Client: The target is the histidine kinase domain of hybrid signal transduction histidine kinase B from Dictyostelium discoideum.

Target sequence: TVSHELRTPINGVLASADILERTTLDSTQKEFLNCIKLSGNYLLDLINDILDYSKIEAGKMEIIKYDFSILKMLDNSIRIVSKNIYEKGLDLCIFIDPNVPVIVNGDQRRIKQILLNFLSNSIKFTNHGQIIIRVKLESDDSTHSLIKFDVEDSGIGIKTEHLNQLFASFSQIDSGNSRKYQGTGLGLSISKRLCKMMGGDVKVKSEFGVGSTFSFTIPCGI

Starting minibinder: MSKKYLLLFYRYDKELGEPQLLILVLDENGNVLSRKVVKYGGEEESEDMTDEEFEKAKKIFKKFFK

Structure prediction before any mutation:
Amino acid sequence: TVSHELRTPINGVLASADILERTTLDSTQKEFLNCIKLSGNYLLDLINDILDYSKIEAGKMEIIKYDFSILKMLDNSIRIVSKNIYEKGLDLCIFIDPNVPVIVNGDQRRIKQILLNFLSNSIKFTNHGQIIIRVKLESDDSTHSLIKFDVEDSGIGIKTEHLNQLFASFSQIDSGNSRKYQGTGLGLSISKRLCKMMGGDVKVKSEFGVGSTFSFTIPCGI
Amino acid sequence: MSKKYLLLFYRYDKELGEPQLLILVLDENGNVLSRKVVKYGGEEESEDMTDEEFEKAKKIFKKFFK
């Protein structure tokens, strides 16, 4: 389909770049090769975001619920980003409040997608200090628990005038020298829509020069 | 029952090339009730959290207990 037709040539470019990386290259050639790999991976991310956005707009995104471990989901998410956090010299901490259920019923894949998007943004905009994930039980009844996830960073923060624009499609906050490593501008809007589809909400609190907290809530079965 | 918090602190092990998970169980006053280290690739518990790692973790979670 369209997603396969778009990914195949980019994966071909990336595979060719990987083959070249195993040859003898001078420093300039290595630099250009790294740019090719970064651009190729950026295009894959963009394609995935556009396709997700299109499915959501067309009402074709399915939420698929099953039982999963919150701790296992968090651990798997952290494995994906742990090397990047280490390489930047950041600390990573997860703080779990009492009475958060061990097993919940929900769409683990889409919850993880939101969490990873928030983590990716926090890592990108944090050069010193830490990233803290907090998991809270906001409310519950006999069949569901409203679980809140906070991703707090000690990064550059977001000016008040820009907060209202964060979740609009194609919005990005320009932080100066980091422009080429910013995401596609769709991640936060997709995250908000996925969260709403699952019956939750997204919030942000931020202070420029201090850091940000991105939060989402998900009602999960128990 | 008593309320207990979990604090997970990630340590990157250069020799293994993968993260280790440091687990603290805290009471509602922030007192540490137990601590464990879980190594990736194995399911064994370890109690080899250093004093430096522990003090760093304490500084981080103090903000949640005010």
């Amino acid at each position: 389909t369209v997603s396969h037709e778009l990914r195949t040539p980019i994966n071909g470019v990336l595979a060719s770049a990987d083959i070249l990386e195993r040859t003898t290259l001078d420093s300039t050639q290595k630099e250009f090769l790294n740019c090719i790999k970064l651009s190729g991976n950026y295009l894959l991310d963009l394609i995935n975001d556009i396709l997700d956005y299109s499915k959501i707009e067309a009402g074709k995104m399915e939420i698929i619920k099953y039982d999963f471990s919150i701790l296992k989901m968090l651990d798997n998410s952290i494995r994906i980003v742990s090397k990047n956090i280490y390489e930047k010299g950041l600390d990573l901490c997860i703080f779990i409040d009492p009475n958060v259920p061990v097993i919940v019923n929900g769409d683990q894949r889409r919850i993880k997608q939101i969490l990873l998007n928030f983590l990716s943004n926090s890592i990108k905009f944090t050069n010193h200090g830490q990233i803290i994930i907090r998991v809270k039980l906001e409310s519950d009844d006999s069949t569901h628990s409203l679980i809140k996830f906070d991703v707090e960073d000690s990064g550059i923060g977001i000016k008040t005038e820009h907060l209202n624009q964060l979740f609009a499609s194609f919005s990005q906050i320009d932080s100066g020298n980091s422009r080429k490593y910013q995401g596609t501008g769709l991640g936060l809007s997709i995250s908000k829509r996925l969260c709403k589809m699952m019956g939750g909400d997204v919030k942000v609190k931020s202070e420029f020069g201090v850091g940000s907290t991105f939060s989402f809530t998900i009602p999960c079965g128990i | 029952m008593s309320k207990k918090y979990l604090l997970l602190f990630y340590r990157y092990d250069k020799e293994l090339g993968e993260p280790q998970l440091l687990i603290l169980v805290l009471d509602e006053n922030g007192n540490v009730l137990s601590r464990k280290v879980v190594k990736y690739g194995g399911e064994e518990e370890s109690e080899d959290m250093t004093d430096e790692e522990f003090e760093k973790a304490k500084k981080i979670f103090k903000k949640f207990f005010k």

Consultant: All the structures and outcomes here are computed predictions, and none is a measurement.

Client: What does L8Q/E44G do to the binder in the first round?

Consultant: It gives a predicted gain and becomes the baseline. In the binder's first strand, Q8 keeps the backbone hydrogen bond to target I94 but loses leucine's side-chain contact there. Loop position 44 has no lasting target contact either way. Elsewhere, binder E18 gains a salt bridge to target R79, while binder F61 eases away from target F95. Neither replacement can be credited alone.

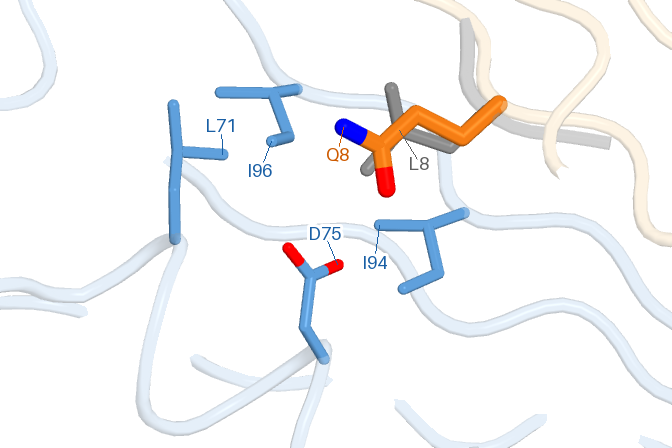
L8Q is shown with target L71, D75, I94 and I96, with the old side chain gray, the new one orange and target residues blue. In every panel, a dashed line is a polar contact in that particular model; the text counts only contacts that most of the models share.

Client: What about L6F, in the same strand?

Consultant: Computed binding goes down sharply, so L6 stays. It rests against target L71 and I96 and forms a backbone hydrogen bond with I96. The variant has no reliable placement on the target, perhaps because a rigid ring crowds the paired strands.

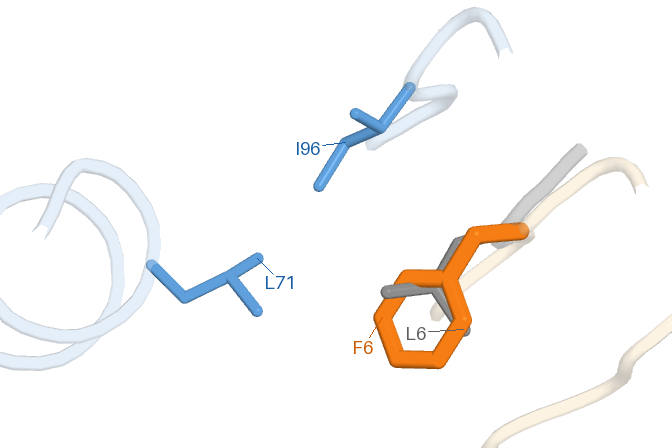
L6F is shown with target L71 and I96.

Client: And F61Y, in the binder's helix?

Consultant: This is predicted to improve binding, and it joins the baseline. Both rings only graze target F95, so the contacts don't explain the benefit of the added hydroxyl.

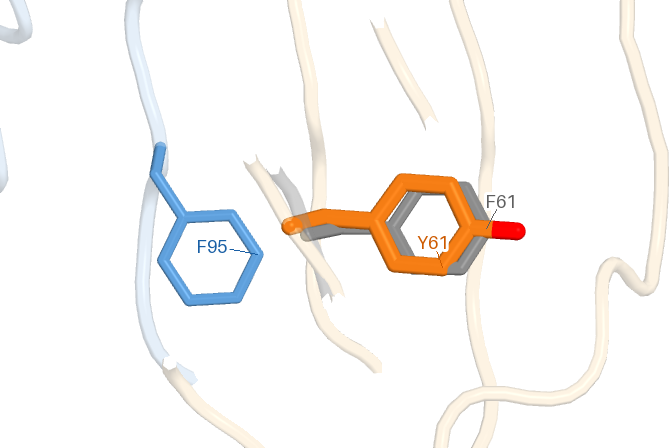
F61Y is shown with target F95.

Client: How does P19F/V38I fare?

Consultant: It brings a predicted loss and is dropped. In the binder's second strand, F19 meets target S82 as proline does, while position 38 in the third strand makes no sustained target contact. Binder F9 picks up target C93, but binder Y12 loses target S82 and K83. The bulkier F19 may displace Y12, though the replacements aren't separated.

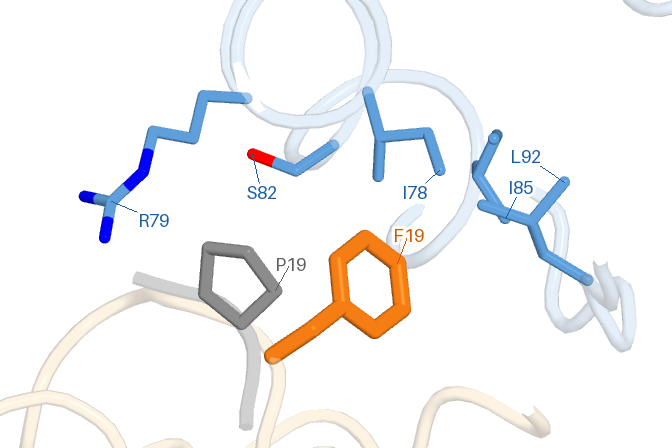
P19F is shown with target I78, R79, S82, I85 and L92.

Client: What happens with F64Y, in the helix?

Consultant: Computed binding goes down, and the baseline keeps F64, which lies against target F95, I132 and R134. Tyrosine adds a hydrogen bond to target E152 but gives up I132, and binder K3 loses target P98. The polar bond apparently doesn't repay the lost nonpolar contact.

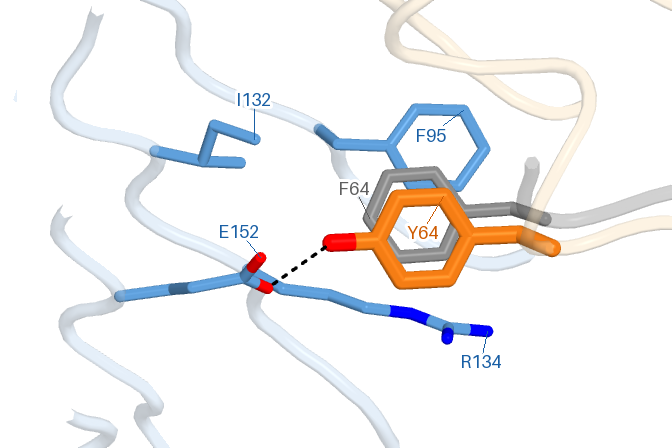
F64Y is shown with target F95, I132, R134 and E152.

Client: And E18N/K63Q?

Consultant: Predicted binding is essentially unchanged, so the baseline stands. In the binder's second strand, N18 trades the salt bridge to target R79 for a hydrogen bond. In the helix, Q63 gives up the salt bridge to target E152 and only brushes that residue and I132. These charge pairs seem dispensable, as solvent-exposed ones often are.

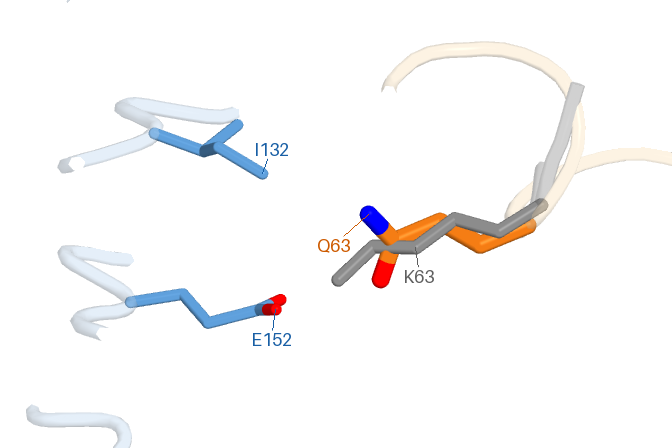
K63Q is shown with target I132 and E152.

Client: What comes of K3G/Y61F?

Consultant: The pair is predicted to impair binding and isn't kept. Glycine removes the binder loop side chain that leans on target P98. F61 sits closer to target F95 than Y61 does, yet undoes an earlier predicted gain. That reversal could explain the result, so the cost of K3G is uncertain.

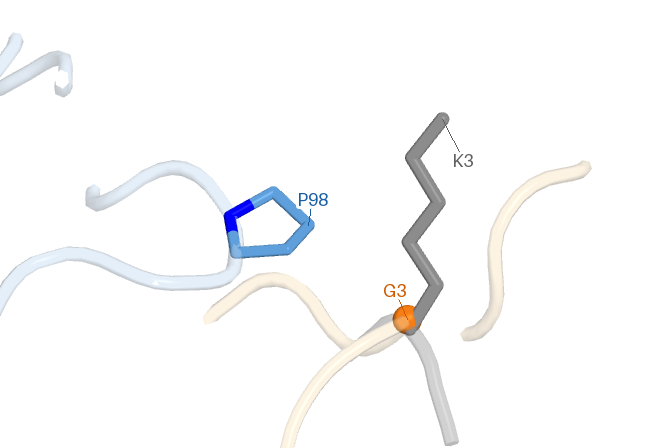
K3G is shown with target P98.

Client: How about L26A, in the second strand?

Consultant: That is a large predicted loss, and L26 is retained. It makes only glancing contact with target F95, yet the variant has no dependable bound structure. Leucine may support the binder's own core, where alanine would leave a cavity.

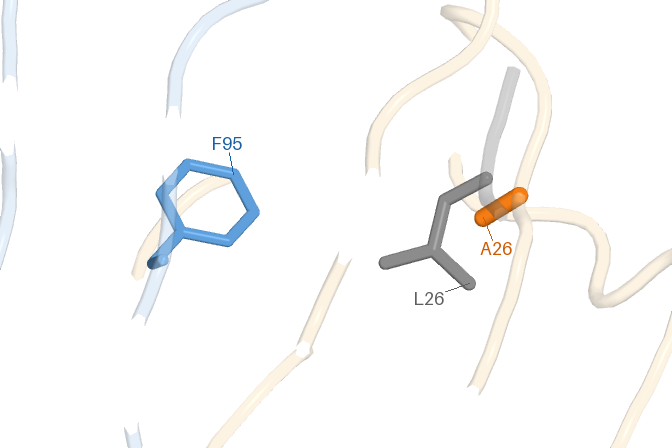
L26A is shown with target F95.

Client: What does Y5L/F9L do?

Consultant: Computed binding falls steeply, so both aromatics stay in the first strand. Binder Y5 covers target F95, D97 and P98, and binder F9 meets target D91. With leucines, the complex can't be modelled with confidence. Losing broad ring surfaces may be the cause, but either replacement could be responsible.

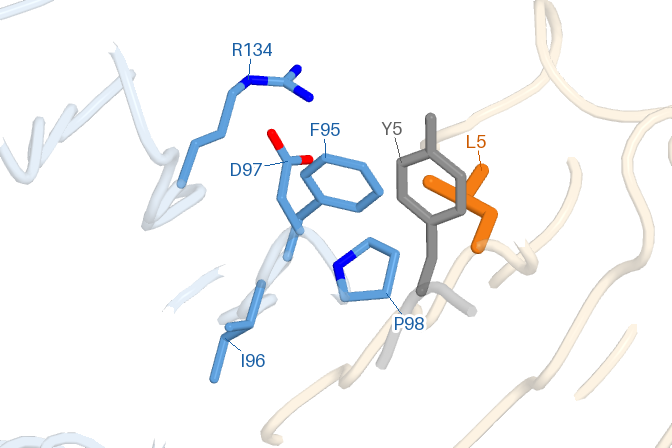
Y5L is shown with target F95, I96, D97, P98 and R134.

Client: And Y10L, further along that strand?

Consultant: Computed binding goes up, and L10 enters the baseline. Tyrosine hydrogen-bonds to target D75 and touches I78, L92 and I94. Leucine keeps the L92 contact and its backbone hydrogen bond, gives up the others, and reaches target S82 and I85. A compact nonpolar side chain seems to fit better between the target's helix and strand, even at the price of a side-chain hydrogen bond.

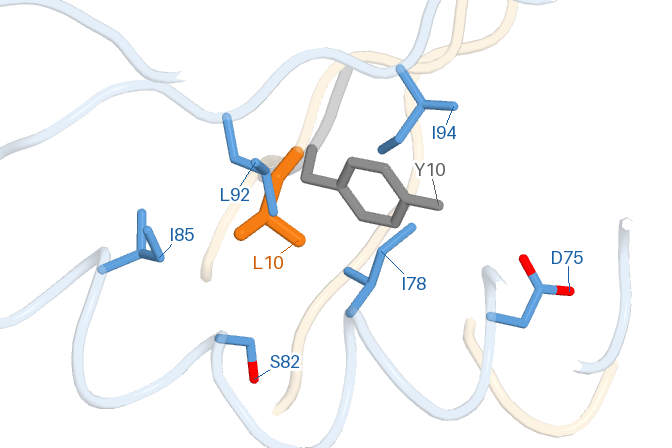
Y10L is shown with target D75, I78, S82, I85, L92 and I94.

Client: What does F64Y do on this baseline?

Consultant: Here it is a large predicted loss, and again it is dropped. F64 nestles among target F95, I132 and R134, whereas the variant has no trustworthy placement. Both rounds suggest that this patch accommodates a hydroxyl poorly, though the contacts don't explain the steeper loss now.

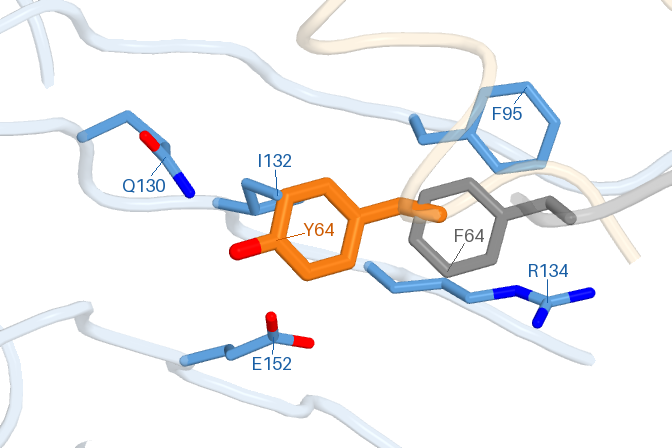
F64Y is laid onto the earlier design's pose, with target F95, Q130, I132, R134 and E152.

Client: What about L7F/F65R?

Consultant: Together they are predicted to impair binding, leaving the baseline as it is. In the first strand, F7 keeps leucine's contacts with target C93 and F95. In the binder's terminal loop, R65 only skims target F95 and R134, where phenylalanine sits against F95.

Elsewhere, binder F9 gains target C93, and binder F64 gains target Q130 and a backbone hydrogen bond to R134. However, binder Y5, Y12 and K14 lose target F95, S82 and Y86, respectively. Thinner cover over F95 may contribute.

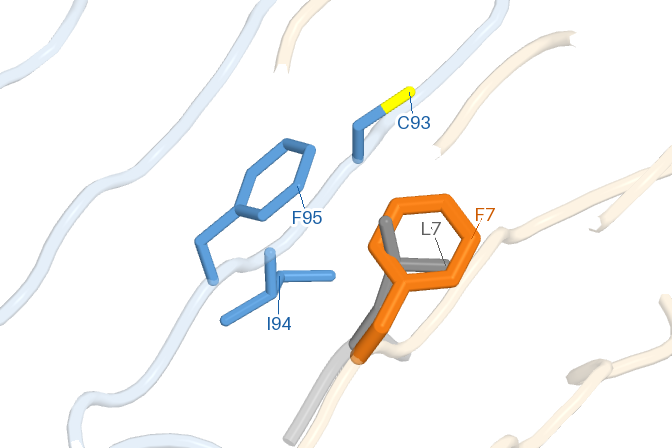
L7F is shown with target C93, I94 and F95.

Client: And F9R?

Consultant: Computed binding drops heavily, so F9 remains. Its ring meets target D91, which might seem to invite a positive charge, but the arginine variant finds no convincing bound arrangement. The ring may help hold the binder's strand in shape.

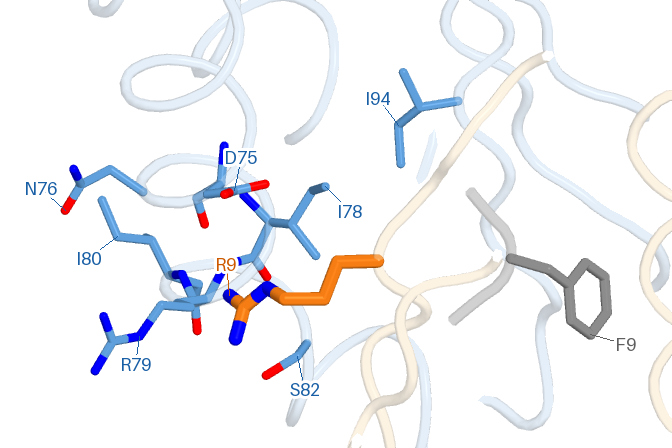
F9R is laid onto the earlier design's pose, with target D75, N76, I78, R79, I80, S82 and I94.

Client: How does F9Y/P19F turn out?

Consultant: It is predicted to impair binding severely and is set aside. The baseline has F9 against target D91 and P19 against target S82, while the variant can't be placed reliably. P19F also appears in an earlier predicted loss, so the hydroxyl at position 9 can't take the blame alone.

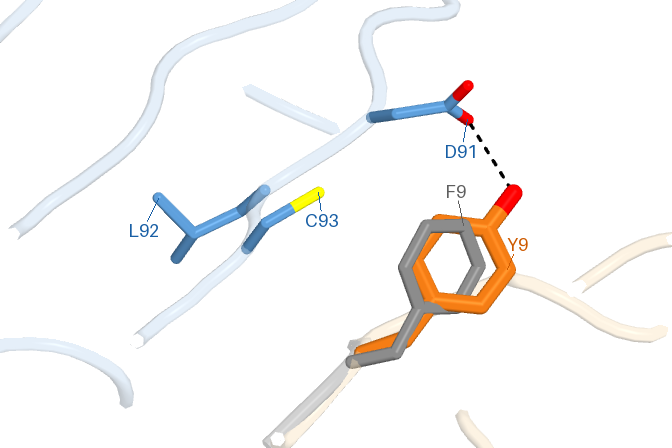
F9Y is shown with target D91, L92 and C93.

Client: What about F65R by itself?

Consultant: The result is a large predicted loss, and F65 stays. Its ring contacts target F95, and with arginine no credible complex emerges. A positive charge probably suits that nonpolar surface poorly, especially near target R134. The loss is milder alongside L7F, which suggests that F7 partly compensates.

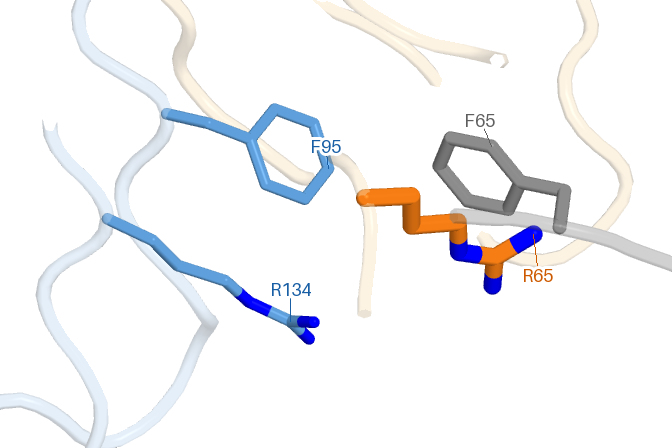
F65R is laid onto the earlier design's pose, with target F95 and R134.

Client: Which design is best overall?

Consultant: The one carrying L8Q/Y10L/E44G/F61Y, a large predicted gain over the start, with a confidently modelled interface.

Final sequence: MSKKYLLQFLRYDKELGEPQLLILVLDENGNVLSRKVVKYGGEGESEDMTDEEFEKAKKIYKKFFK

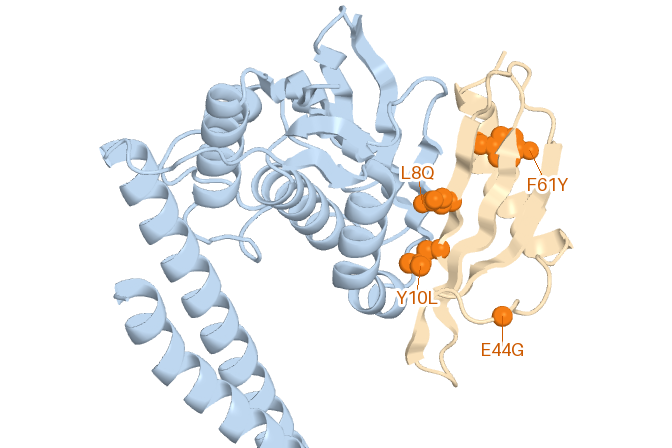
The final complex is shown with the target pale blue, the binder pale orange and side chains that differ from the start as orange spheres.

Client: What does this target want from a binder?

Consultant: The predictions favor a strand paired with the target's own, through backbone hydrogen bonds from binder positions 6, 8 and 10 to target I96, I94 and L92. Leucine is preferred at 6 and 10, and glutamine is accommodated at 8.

They also favor nonpolar and aromatic cover around target F95, supplied by binder Y5, L7, Y61, F64 and F65. Tyrosine is preferred at 61, but phenylalanine at 64. Binder F9 and L26 appear worth keeping, possibly to support the fold, while Y12 and P19 meet the target's helix around S82. The salt bridges from binder 18 and 63 look optional.

The predictions argue against a ring at 6, a hydroxyl at 64, arginine at 9 or 65, and alanine at 26. Phenylalanine at 19 is suspect too, though it only appears in paired replacements.